# Editing a minibinder against Glr4189

The target was the Glr4189 protein from Gloeobacterales.

Target sequence: MEGALLVVLTTVPDHASGIAIARTLVERRLVACAQLLPPMVSVFIWQDKLSTETEQLLLLKVPAKFYAVLEVALGELHPYDVPEIVALEAVRVAESYLGWAAAQTSTSALPPV

Starting binder: QRRRRSNRDERRLRLLRTMARAYRELERLLEEARRRRRGAGGEEAEELEEDEELYRAEMDALAEMMRRVMRSQ

In silico complex, binder last:
Amino acid sequence: MEGALLVVLTTVPDHASGIAIARTLVERRLVACAQLLPPMVSVFIWQDKLSTETEQLLLLKVPAKFYAVLEVALGELHPYDVPEIVALEAVRVAESYLGWAAAQTSTSALPPV
Amino acid sequence: QRRRRSNRDERRLRLLRTMARAYRELERLLEEARRRRRGAGGEEAEELEEDEELYRAEMDALAEMMRRVMRSQ
């Protein structure tokens, strides 16, 4: 549903990159809120090698109608070539919060080239 | 880092592909909004019209970004 609010998850390598992305997305009004979580441990296989890394999760609250442009912006801003970007649809959102989130986002959201 | 930067040409191509996908998705959303508006009235029709304007504006911005990226080699 295009009126839905999404929670978009992306993983960043460090605090500085996470804060830079978060601030840029909010300043551009592409997301209503960006929350950088504390460092965590990621465990995964990469190029057939088991890897353990310290990373941080960035949570973005964004109306669904902006998702396509958000993915473009993340592709531009994100330090990884293939970043984790996963969208979860909020099945219920407090009405006042949904209204606020819609008010924070706008059509001027795409980055300058 | 497990995901280092590719060379500039590979990153440029990947970004262009992401923009093209976003453009096509916005086209689908625009068509859906137009279809729904024909069956809607009142506040719903106004909301759908606003969505159409948004999708069109974002498609125009993406087209301009793609042109700039292609020119900036």

All structures and effects on binding described here were computed, not measured.

## 1. R2E/L15A/D51N

This mutant was predicted to impair binding severely, and it had no reliable pose. In the starting binder, R2 had packed against the target's W46 and made a backbone hydrogen bond to it, L15 had grazed the target, and D51 had formed a salt bridge with target K65. Losing that charge pair may have mattered, but the edits were not tested separately.

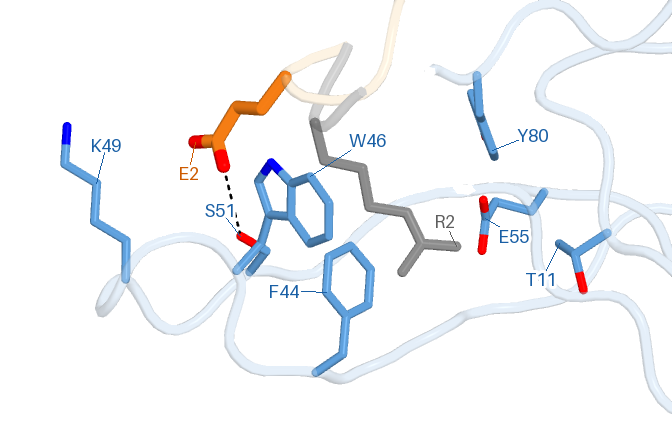
Binder edit R2E near target F44, W46 and E55, with the old side chain in gray, the new one in orange and target residues in blue. Here and below, any dashes link polar atoms that lie close in one sampled model; the text counts only contacts that most of the models share.

## 2. S6A/L54I/E58M/R68E

Together, these edits were predicted to be harmless but no improvement. M58 reached the target's F66, V69 and L110, where glutamate had packed only on V69. Meanwhile, A6 lost serine's hydrogen bonds to target D81, I54 let go of target K65 and F66, and position 68 lost its faint touch on the target. Gains and losses may have canceled, and the starting binder remained the best design so far.

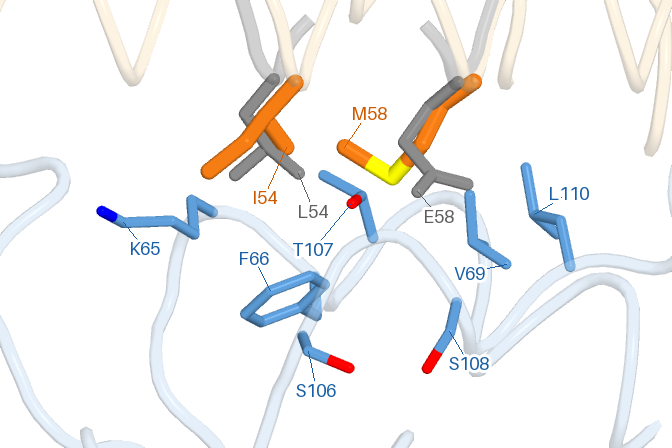
Binder edits E58M and L54I beside target K65, F66, V69, T107 and L110.

## 3. L26F/L54W

The pair was computed to be strongly unfavorable. Binder L26 had rested on the target's A68, and L54 on its K65, F66 and T107. Rigid aromatic rings may have crowded these sites, though without a trustworthy pose neither edit could be singled out.

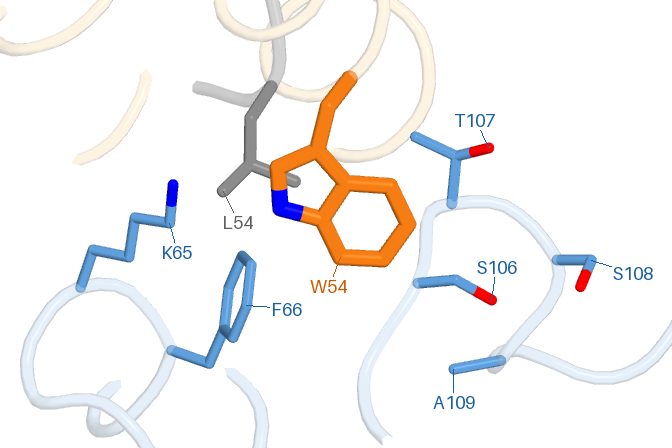
Binder edit L54W near target K65, F66 and T107.

## 4. E58L

On its own, E58L was predicted to be very harmful, leaving no convincing complex. The binder's glutamate had packed against target V69, seemingly a suitable neighbor for leucine, so the contacts did not explain the result.

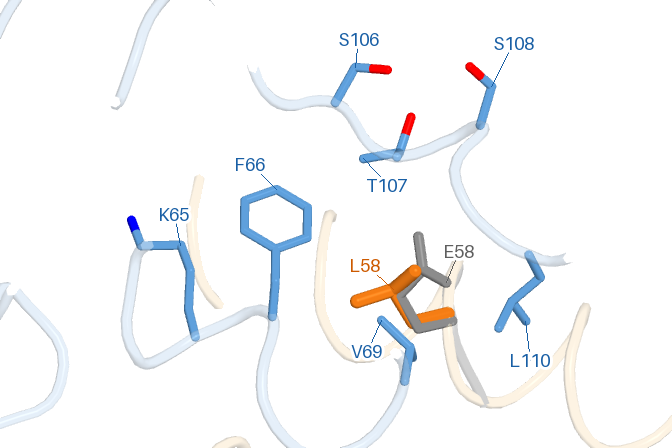
Binder edit E58L, overlaid on the earlier design's pose, near target F66, V69 and L110.

## 5. R3N/R4N/A22Y/L62F

Predicted binding was badly impaired in this mutant, which could not be placed reliably. Binder R3 had lain against the target's W46 and Y80, while R4 only brushed its D81. In the binder's helices, A22 had packed on target A68, and L62 on target V72 and L110. Shortening R3 could have cost aromatic packing, or the new rings could have held the helices off the surface.

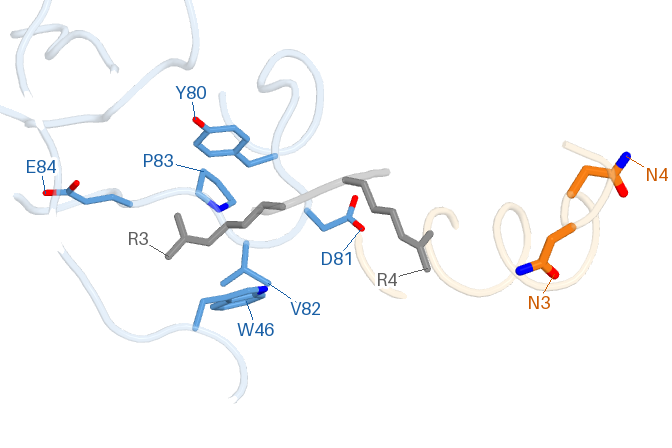
Binder edits R3N and R4N, overlaid on the earlier design's pose, near target W46, Y80 and D81.

## 6. A61F

A61F was computed to be neutral and was not kept. Alanine had scarcely reached the target's L110, whereas phenylalanine covered its V69, L110, P111 and V113. However, binder L62 and M65 both lost their packing on L110, so the ring may have partly replaced existing contacts.

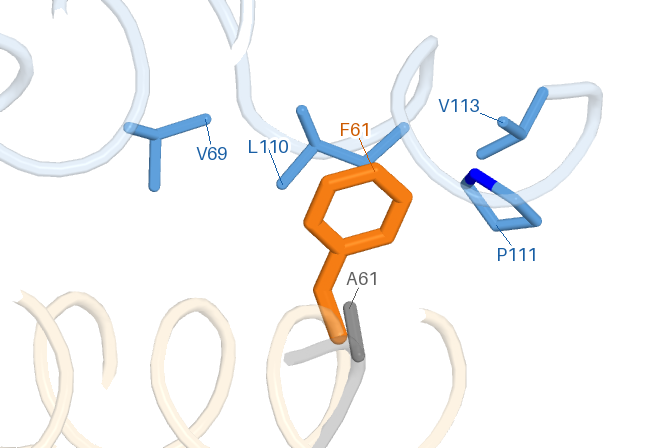
Binder edit A61F among target V69, L110, P111 and V113.

## 7. R3W

Tryptophan here was predicted to be neither helpful nor harmful. The binder's arginine had packed on target W46 and Y80, and the new ring kept Y80 while trading W46 for P13 and P79. Binder R2 also gained contact with Y80, and M65 lost target L110. This looked like an even exchange, and the edit was dropped.

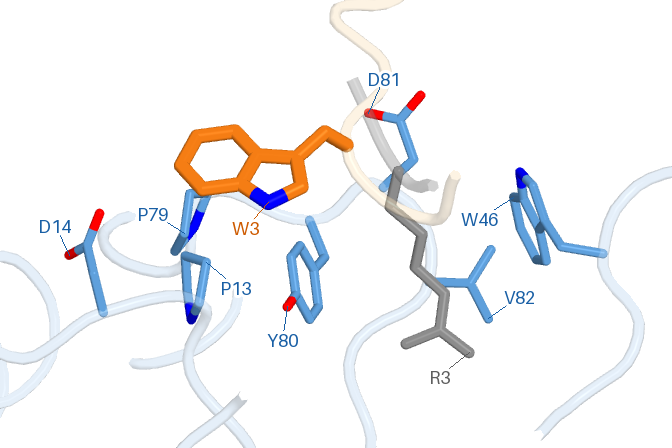
Binder edit R3W near target P13, W46, P79 and Y80.

## 8. L29I/Y55L/A61W

This combination was computed to be unfavorable and gave no dependable pose. Binder L29 had made no lasting target contact, Y55 had packed on target K65, and A61 had sat near target L110. Tryptophan may have been too large where phenylalanine had fitted, but the other edits left the cause open.

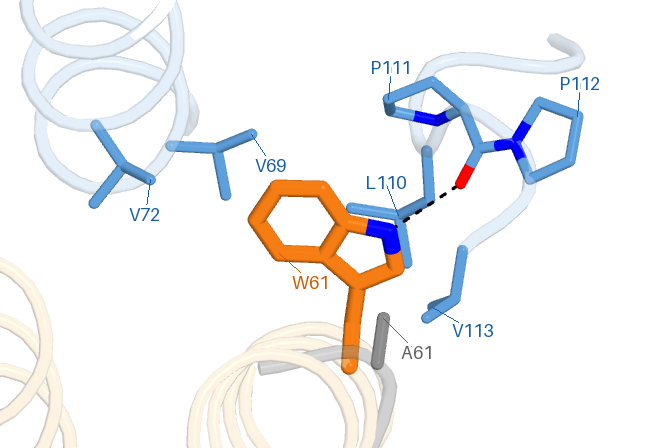
Binder edit A61W near target V69, L110, P111 and V113.

## 9. L54R/E58D/L62V

The mutant was predicted to leave binding about unchanged, although its pose shifted. R54 hydrogen-bonded to the target backbone at T105 and T107. D58 gave up glutamate's packing on target V69 for hydrogen bonds to S108 and the backbone of A109 and L110. The shorter V62 lost target V72 and only grazed L110. Polar contacts apparently made up for lost packing, and the starting binder was still the best design so far.

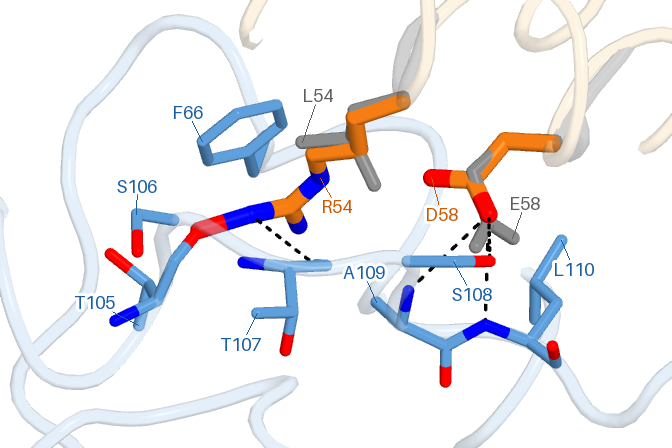
Binder edits L54R and E58D beside target F66 and T105 through L110, with the old binder overlaid on the new pose.

## 10. A61Y

A61Y was predicted to improve binding and became the best design so far. Tyrosine filled out alanine's faint contact, packing on the target's V69, L110, P111 and V113. As with phenylalanine, binder L62 and M65 lost L110, but this time binder E64 gained packing on V113. Tyrosine's polar hydroxyl may have suited the edge of this hydrophobic patch, though such similar contacts did not fully explain its advantage.

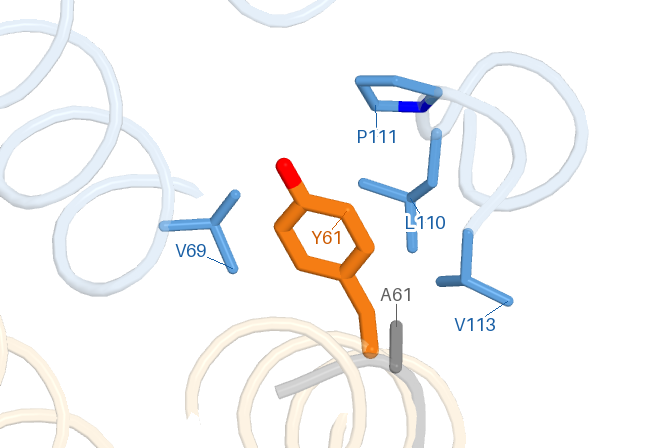
Binder edit A61Y among target V69, L110, P111 and V113.

## 11. R2P/L15R

These edits were computed to be favorable, and both were carried forward. R15 formed a salt bridge with target E76, which leucine had barely reached. P2 gave up the backbone hydrogen bond to target W46 and the salt bridge to target E55 that R2 had in the best design so far, but packed on the aromatic F44 and W46.

The pose shifted, with binder Q1 gaining hydrogen bonds to target E55 and V82, while binder S6 lost one to target D81. The new charge pair or a stiffer binder N-terminus could have accounted for the gain.

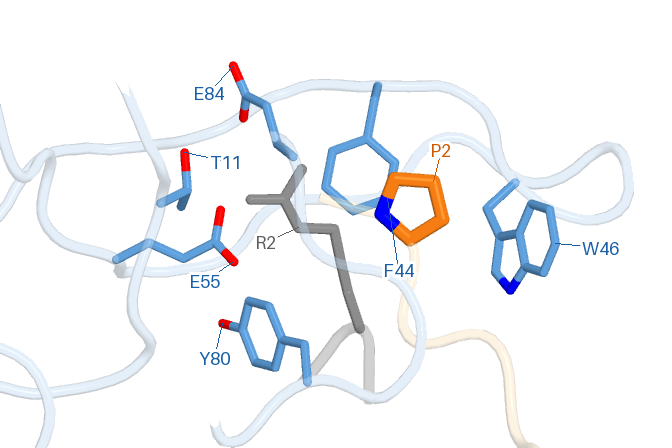
Binder edit R2P near target F44, W46 and E55.

## 12. Q1N/R4G/L54T/E58L

This set was predicted to be helpful and gave a new best design so far. At the binder's N-terminus, N1 hydrogen-bonded to target E55 but lost glutamine's contacts with Y80 and V82 through E84. G4 shed arginine's packing on target W46 and V82, while binder S6 regained its hydrogen bond to target D81.

In the second helix, T54 kept target K65 and F66 but released T107. L58 packed on the target's F66, V69 and T107, where glutamate had touched V69 and L110. Since E58L alone had been predicted to be very harmful, its effect evidently depended on context, perhaps on the smaller T54 or on Y61.

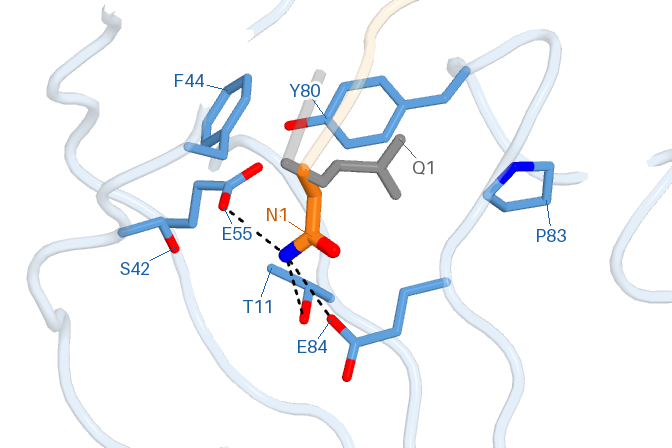
Binder edit Q1N near target E55, Y80, P83 and E84.

## 13. R36T

R36T was predicted to be harmless, with no gain, and was not adopted. Threonine removed the binder's salt bridge to the target's E2 and made no lasting contact in its place, suggesting that this charge pair contributed little.

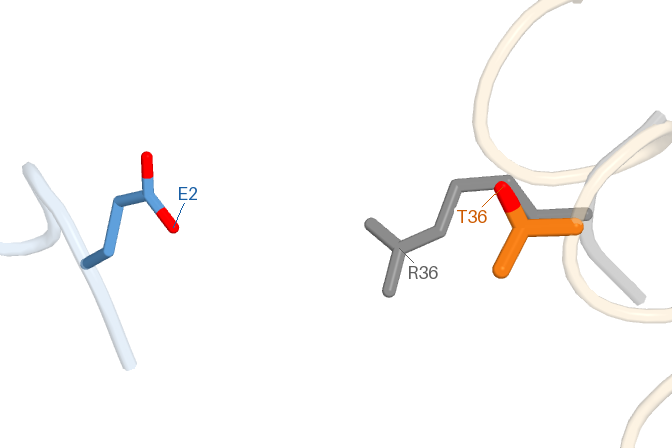
Binder edit R36T near target E2.

## 14. N1Q/A22G/Y55L

Predicted binding improved with this mutant, which became the best design so far. The restored Q1 packed on target Y80 and P83 and hydrogen-bonded to the backbone of V82 and E84, presumably thanks to its longer reach. Binder R14 also gained a salt bridge with target D81. G22 barely met target A68, where alanine had packed, and L55 kept tyrosine's contact with target K65. The recovered N-terminal contacts were a plausible source of the gain, but no edit was isolated.

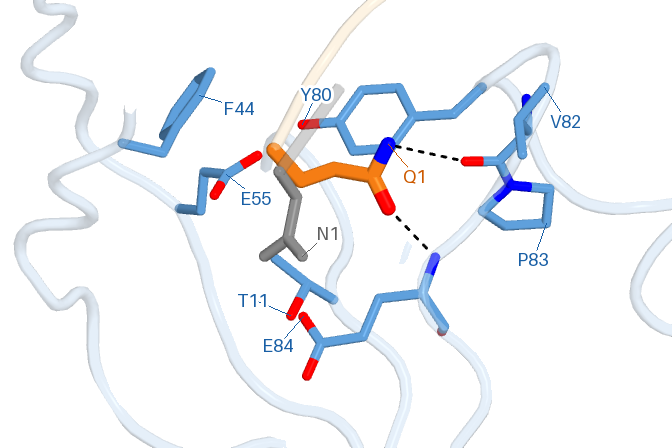
Binder edit N1Q near target E55, Y80, V82, P83 and E84.

## 15. Q1I/L58Q/Y61R

The trio was computed to be highly unfavorable, with no credible pose. Isoleucine could not supply Q1's side-chain hydrogen bonding. The other edits put polar or charged groups where binder L58 and Y61 had covered the target's hydrophobic F66, V69, L110 and V113. Any of these changes could have been responsible.

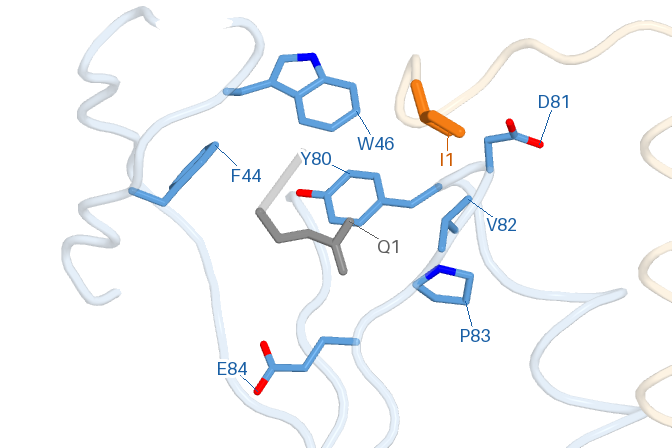
Binder edit Q1I, overlaid on the earlier design's pose, near target Y80, V82, P83 and E84.

## 16. L29F

L29F was computed to be neutral and was left out. Leucine had only skimmed the target's A64 and K65, while phenylalanine packed on both, plus the target's M1 and E2. The contacts did not explain why this extra packing brought no benefit.

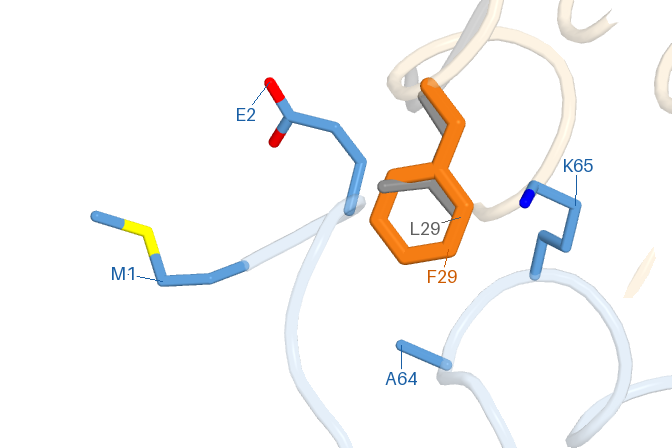
Binder edit L29F near target M1, E2, A64 and K65.

## What the predictions favor

Mutant 14 was the best overall. It carried R2P/R4G/L15R/A22G/L54T/Y55L/E58L/A61Y, had a confidently modelled interface, and was predicted to bind far better than the starting binder.

Final binder: QPRGRSNRDERRLRRLRTMARGYRELERLLEEARRRRRGAGGEEAEELEEDEETLRALMDYLAEMMRRVMRSQ

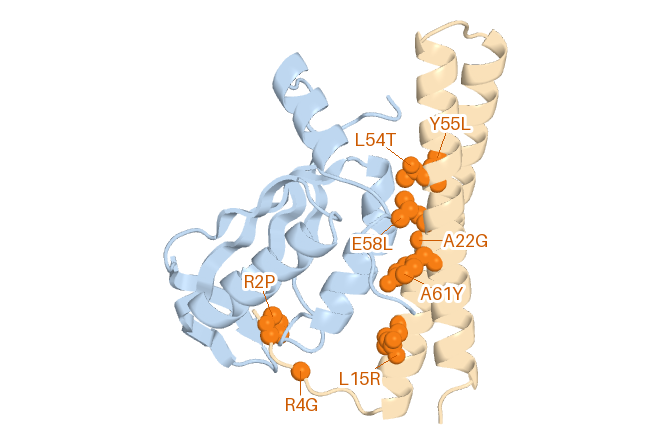
The final complex, with the target in pale blue, the binder in pale orange and side chains that differ from the start as orange spheres.

The predictions favored hydrophobic cover for the target's F66, V69, V72, L110 and V113, supplied by binder M19, L58, Y61, L62 and M65. Tyrosine at 61 was the only edit predicted to help on its own, while leucine at 58 was favored only alongside other changes.

Around that patch, the favored design matched the target's charges. Binder R14, R15 and R21 paired with target D81, E76 and E71, R3 with target E53 and E55, and D51 with target K65. At the binder's N-terminus, glutamine at 1 reached the target backbone at V82 and E84, proline at 2 lay on target F44 and W46, and serine at 6 hydrogen-bonded to target D81.

The predictions argued for caution with large rings at binder positions 22, 26, 54 and 62, tryptophan at 61, acid at 2, removing the charge at 51, and replacing Q1, L58 and Y61 together. All of these warnings came from combined edits, so they were firmest for the combinations tested.